# Shaping a nanobody against a zinc-finger-containing domain protein

The target was a zinc-finger-containing domain protein, possibly one domain of a longer chain. Its binding site spanned a helix, several strands and neighboring loops, with hydrophobic side chains alongside acidic ones.

Target sequence: MKLTQYQQSVYSGLQCPYCKSETKVVSEKYIYGRSYKDRSMICCVNFPTCRSYVGTHEEDGSSLGRLANKTLRQFKNRAHEHFDKIWMEDYHTRSETYELLSEYLEIPVDYTHIGFFNEETCKKVIDWSIKTYKDLKN

The binder was a nanobody (VHH) of 118 residues, starting from this sequence: EVQLQESGGGLVQAGGSLRLSCAASGSTSGIFRMGWYRQAPGKQREVVAVISRDDITYYVDSVKGRFTISRDNAKNTVYLQMNSLKPEDTAVYYCNVLSAGPGPSEEWGKGTLVTVSS

Folding the sequences together gives this model.
């Protein structure tokens, strides 16, 4: 499966998935009113009218994924909570866990990152992770 | 810091082509996004095209199919190939570069004028 140009621009933090507009790089202070990690953030050019944003990797400043509004950020947090337990508790390696998720979602492993996912996909991750963890624990 | 040198602007007839170049020098290892913006008289600066380190691109709708952004990774140079130019493309074109670091680092070029006559 090949990503569309739109999907690539959204996953790379170049395009806001809500406004379809460009994005800008700002400080955490610009987003939160204060700095917690002293890192760069990426937000919609229409911020704060559009309150979508995403963090960046410390090592190179690249996006952690798609810009997310509050609802999607909550889904991503829940997805990480349930998914990460599988590899943090050593039922599988981190890599193996992502390969299993890739197979379930039918998304190539290179594009199987919770940071890329919309609400619908995050819900699938949450449901799959809860069931998988329960099965492995028993 | 990063220094930007733009070139390639000028006067061209409608339907013609120009190629803009922007070379980045200085502390360039952290650059993760490069782009072109433009500002017409009396208007706000608007995005034209952006390219990431991984060659992922974004274009404003008005230039899709006519403009192509590209870069030379080894030289930290970004290009804008502008084809099928229209009078409404007349503007000062600015190079923009974003660099990783303790806080966001953004650099702008001084701009190069593109005039498209009918």

All structures and binding effects here were computed, not measured. Numbering runs sequentially along each chain and follows no antibody scheme.

At the start, all three of the binder's variable loops (CDRs) met the target. CDR1 lay against target L14 and V25, CDR2 reached the helix carrying Q5, Q8 and S12, and CDR3 covered the strand from V25 to S27. The binder's framework residues Y37 and V47 touched target E22. Each variant below carried swaps in the binder and was compared with the parent sequence, meaning the best design up to that point.

## The rim of the site and its acidic residues

The first swap was S52N, in CDR2, where serine had grazed target L14. The predicted outcome was an improvement in binding, and N52 was kept. The asparagine made only light contact with target S12, too little to explain the gain.

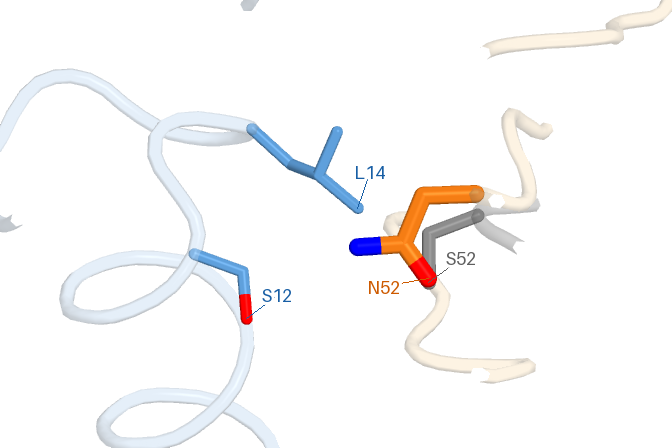
S52N is shown with the old side chain in gray, the new one in orange, and target S12 and L14 in blue. In every panel, a dashed line is a polar contact in that particular model; the description keeps to bonds found in a majority of the models.

P102G removed a CDR3 proline that had rested against target D38. Its computed effect on binding was unfavorable, so proline stayed. The glycine only brushed target S40, and losing the D38 contact may have mattered in this parent sequence.

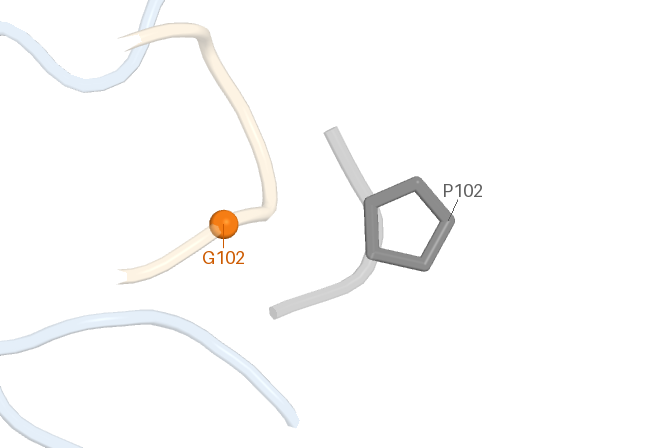
P102G is shown with the old binder laid onto the new pose.

R53E reversed the charge of a CDR2 residue that had lain against target D60. The predicted verdict was a severely impaired binder, and the swap was dropped. No reliable pose emerged. A glutamate would plausibly be repelled by the target's acidic E58, E59 and D60, which arginine could complement.

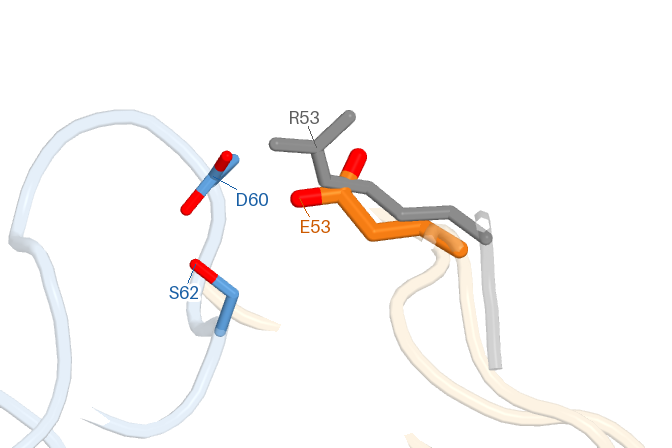
R53E is laid onto the earlier design's pose, with target D60 and S62.

G30R put arginine in place of a CDR1 glycine that had no lasting contact with the target. The modeled complex suggested tighter binding, and R30 joined the parent sequence. The arginine had no steady partner either, so contacts did not explain the result, though longer-range attraction to the acidic loop was a possibility.

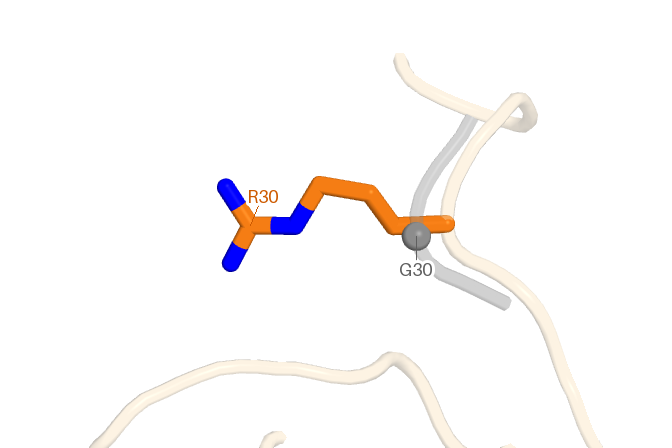
The G30R swap is shown in close-up.

V50R replaced a CDR2 valine that had lightly touched target L14. The variant looked like a far worse binder in the prediction and was discarded. R50 formed a salt bridge with target E22, but the pose shifted, and binder R33 lost its hydrogen bonds to target G13 and T23. Accommodating so long a side chain probably cost more than the salt bridge returned.

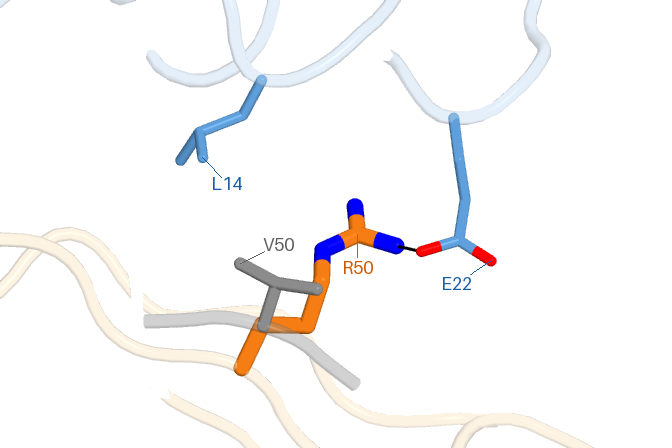
V50R is shown with target L14 and E22.

P102G was then made in the parent sequence carrying R30, where the proline still leaned on target D38. The modeled complex appeared about as stable as before, and the swap was not adopted. G102 had no steady contact, while binder R30 gained a hydrogen bond to the backbone of target E59. That bond may have offset the loss, illustrating how a swap's effect can depend on the surrounding sequence.

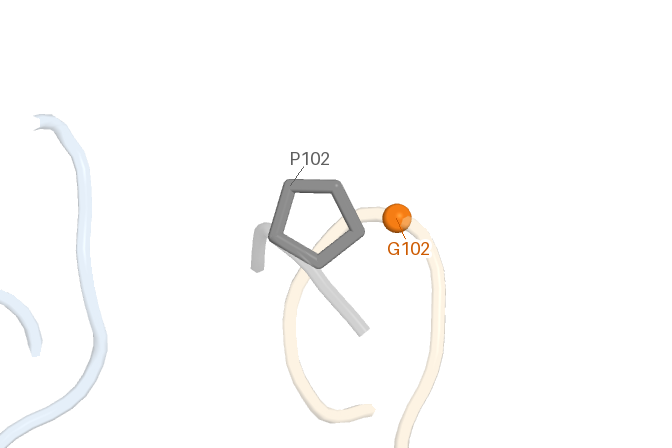
P102G is shown with the old binder superimposed on the new pose.

## Around target L14 and V25

Two changes were made together in Y58I/G103S. In CDR2, Y58 had lain against target Q15, S21 and E22 and hydrogen-bonded to the E22 backbone, whereas G103 in CDR3 had no steady partner. Predicted binding improved, and both swaps were carried forward.

I58 now sat against target S9 and L14, while S103 remained free. The pose shifted, bringing binder F32 off target G61 and onto G13, L14 and I42, and binder R33 gave up its hydrogen bonds to target G13 and T23. Better hydrophobic packing was a likely reason for the gain, but neither swap was tested alone.

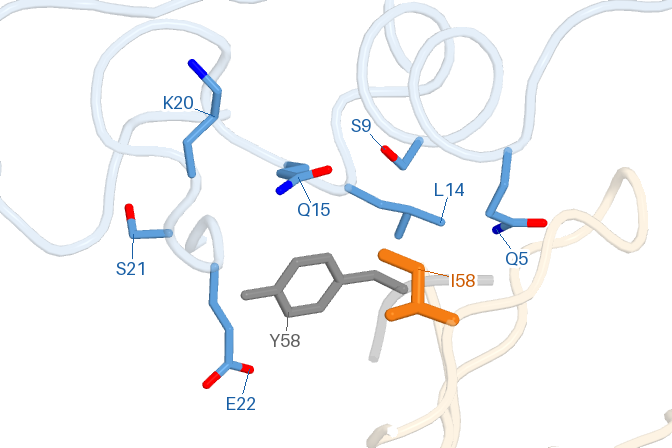
Y58I is shown with nearby target residues, including S9, L14, Q15, S21 and E22.

F32L exchanged the CDR1 ring that touched target G13, L14, V25 and I42 for a leucine. The computed effect was unfavorable, and F32 was retained. Leucine reached only target V25 and G61, and binder R33 lost its salt bridge to target E22. Hydrophobicity alone seemed insufficient without the ring's breadth to span the patch.

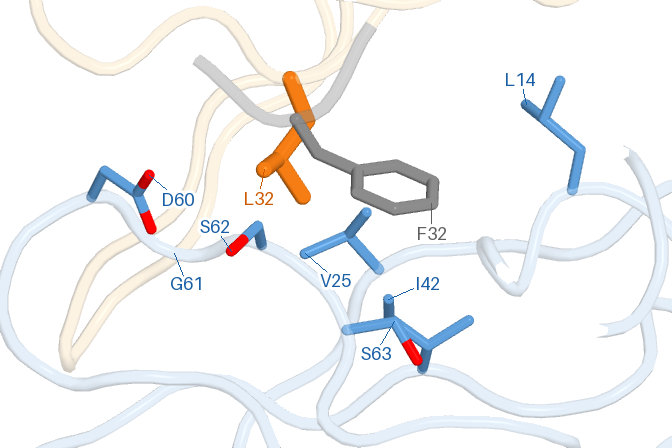
F32L is shown with target residues including L14, V25, I42 and G61.

S99A removed the hydroxyl from a CDR3 serine that had skimmed target V25. The prediction was a roughly equivalent binder, and the parent sequence stood. Alanine touched V25 just as lightly, although binder R53 lost a hydrogen bond to the backbone of target D60. The hydroxyl apparently contributed little.

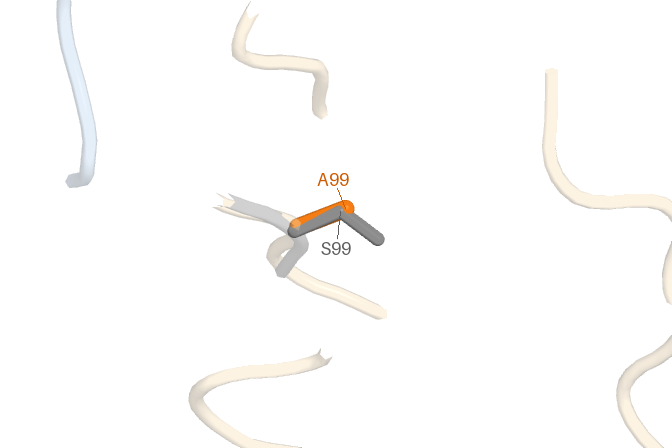
The S99A swap is shown in close-up.

D55G/S99D changed that same serine beside target V25, along with a CDR2 aspartate that had no persistent contact. The model suggested that the pair tightened binding, and both swaps were kept.

G55 remained free and D99 still only skimmed V25. Elsewhere, binder R30 settled against target E58, and the backbone of binder A100 gained a hydrogen bond to target S40. Binder G101 lost its bond to the S40 backbone, and binder P102 eased away from target D38. The benefit may have come indirectly, through loop rearrangement, and could not be assigned to either swap.

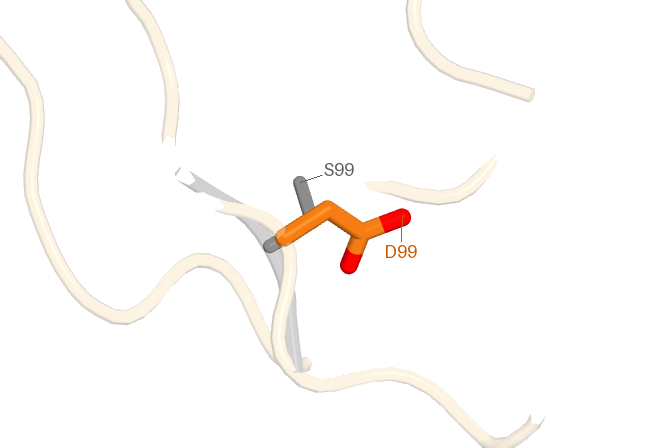
The S99D swap is shown in close-up.

F32N put a small amide where the ring had covered target G13, L14, V25 and I42. This variant looked like a much weaker binder in the model and was set aside. N32 hydrogen-bonded to the backbone of target G61, while binder R33 and Y37 lost their bonds to target E22. New polar contacts, including a salt bridge from binder R30 to target D38, apparently could not replace the ring's packing.

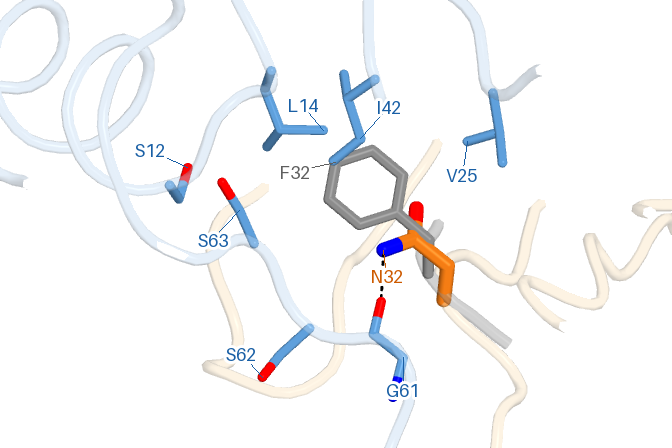
F32N is shown with target residues including L14, V25, I42 and G61.

R33P/N52T altered two residues that had touched target L14, of which R33 also formed the salt bridge to target E22. The predicted complex appeared far less stable, and neither swap was kept. The variant could not be placed with confidence. Proline removed the positive charge and may have distorted CDR1 next to F32, but the threonine's share was unknown.

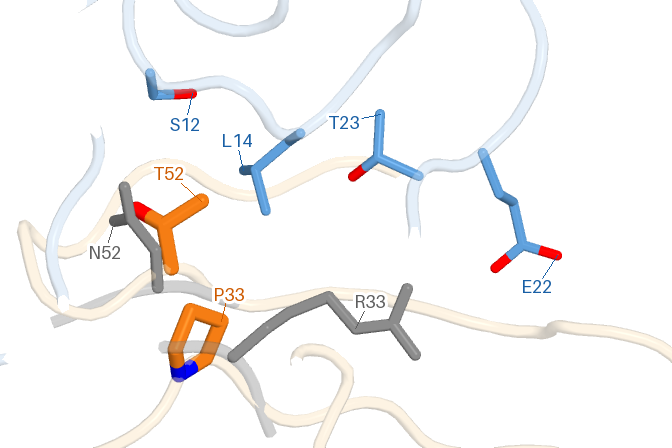
R33P/N52T is laid onto the earlier design's pose, with target S12, L14, E22 and T23.

I56Q/L98Q introduced two glutamines where I56 had contacted target Q8 and L14, and L98 had contacted target V25. The outcome was a decline in predicted binding, and the pair was dropped. Q56 moved to target S12, Q98 hydrogen-bonded to the V25 backbone, and binder R30 let go of target E58 and D60. Poorer cover of the hydrophobic residues was a likely cause, though the two effects could not be separated.

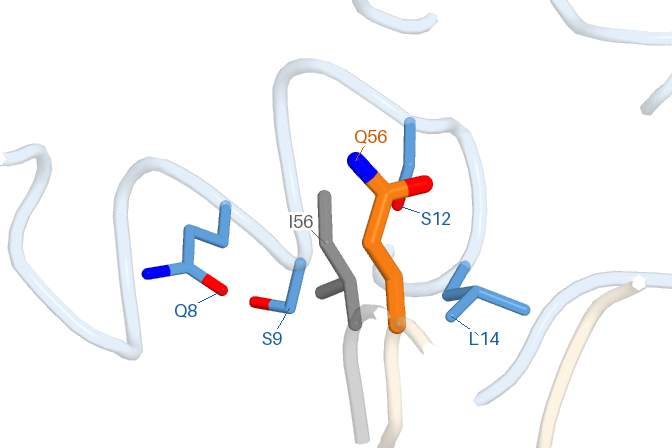
I56Q is shown with target Q8, S9, S12 and L14.

F32K placed a positive charge at the position facing target G13, L14, V25 and I42. Its computed effect was strongly unfavorable, and F32 stayed. The pose shifted, with lysine lying against target D60 and bonding to its backbone, while binder R30 lost its contacts with that loop. Like leucine and asparagine, lysine probably failed to cover the patch as the ring had.

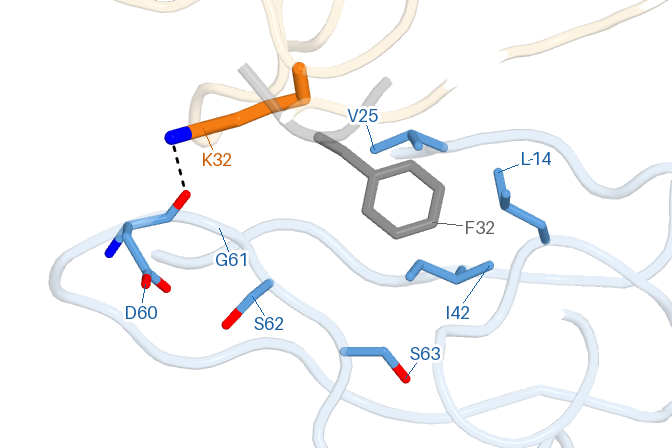
F32K is shown with target residues including L14, V25, I42 and D60.

## From the target helix to the CDR3 edge

I56T shortened the CDR2 side chain that had nestled against target Q8 and L14. The predicted verdict was a greatly impaired binder, so isoleucine remained. There was no trustworthy pose to inspect. Threonine keeps isoleucine's branching but is smaller and more polar, which suggested a need for nonpolar bulk, consistent with the glutamine variant.

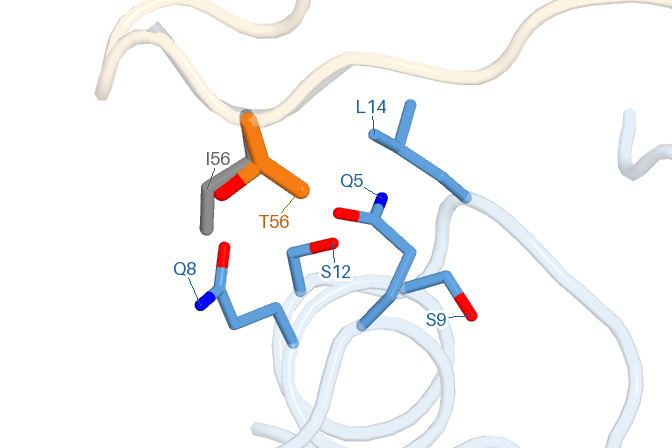
I56T is laid onto the earlier design's pose, with target Q5, Q8, S9, S12 and L14.

F32L/P102A replaced both the ring on target G13, L14, V25 and I42 and the proline that now just grazed target D38. The modeling suggested much looser binding, and the pair was rejected. No dependable pose was found. F32L alone had done less harm in an earlier parent sequence, so the alanine may have added to the damage, but the backgrounds differed.

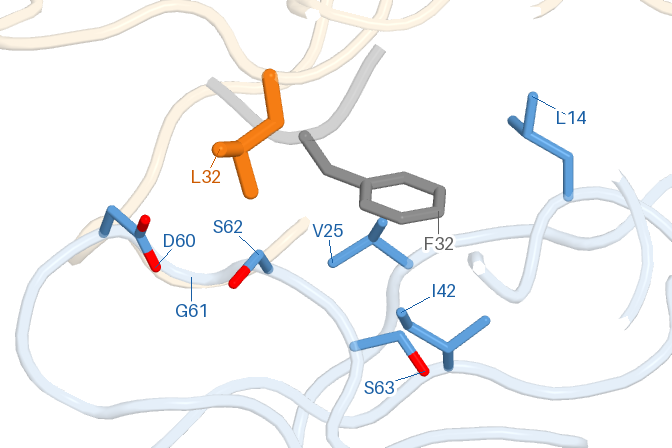
F32L is shown with target residues including L14, V25, I42 and G61.

P102S changed only that proline at the fringe of target D38. The variant looked like a far worse binder in the prediction and was not kept. Its pose was uncertain, and so faint an original contact did not explain the loss. Proline may have helped shape CDR3 in this parent sequence, although glycine had once been tolerated there.

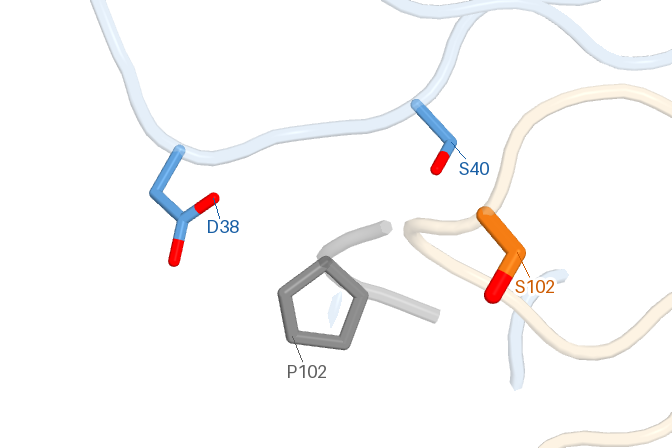
P102S is laid onto the earlier design's pose, with target D38 and S40.

## The interface as a whole

The best design was G30R/S52N/D55G/Y58I/S99D/G103S. It was predicted to bind far better than the starting nanobody, with a confidently modeled interface.

Final sequence: EVQLQESGGGLVQAGGSLRLSCAASGSTSRIFRMGWYRQAPGKQREVVAVINRDGITIYVDSVKGRFTISRDNAKNTVYLQMNSLKPEDTAVYYCNVLDAGPSPSEEWGKGTLVTVSS

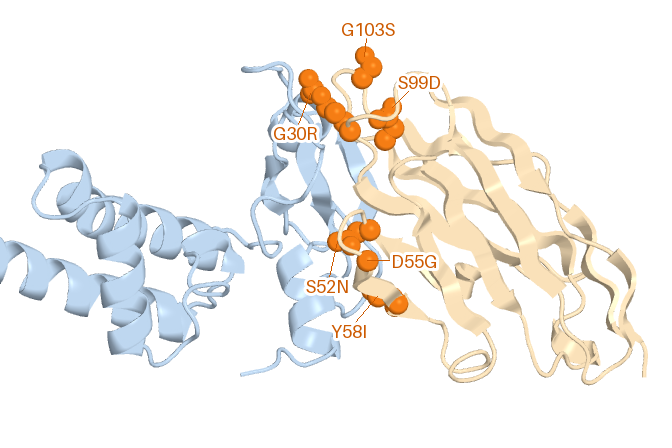
The final complex is shown with the target in pale blue, the binder in pale orange, and side chains that differ from the start as orange spheres.

The predictions favored hydrophobic cover over target L14, V25 and I42. Binder F32 was central, outperforming aliphatic, polar and charged replacements. Isoleucine was preferred at binder position 56, and I58 and L98 extended the cover, though those two positions were changed only in pairs. Binder P104, never varied, lay along the target strand from V25 to S27.

Around that center, the predictions favored arginines at binder positions 30 and 53, facing target E58 and D60, and asparagine over serine at 52. Binder R33 and Y37 held target E22, the CDR3 backbone bonded to target S40, and proline was the safest choice at binder position 102. The binder changes to avoid were a negative charge at 53, a bulky arginine at 50, and polar replacements at 32 or 56, even when they offered a new hydrogen bond or salt bridge.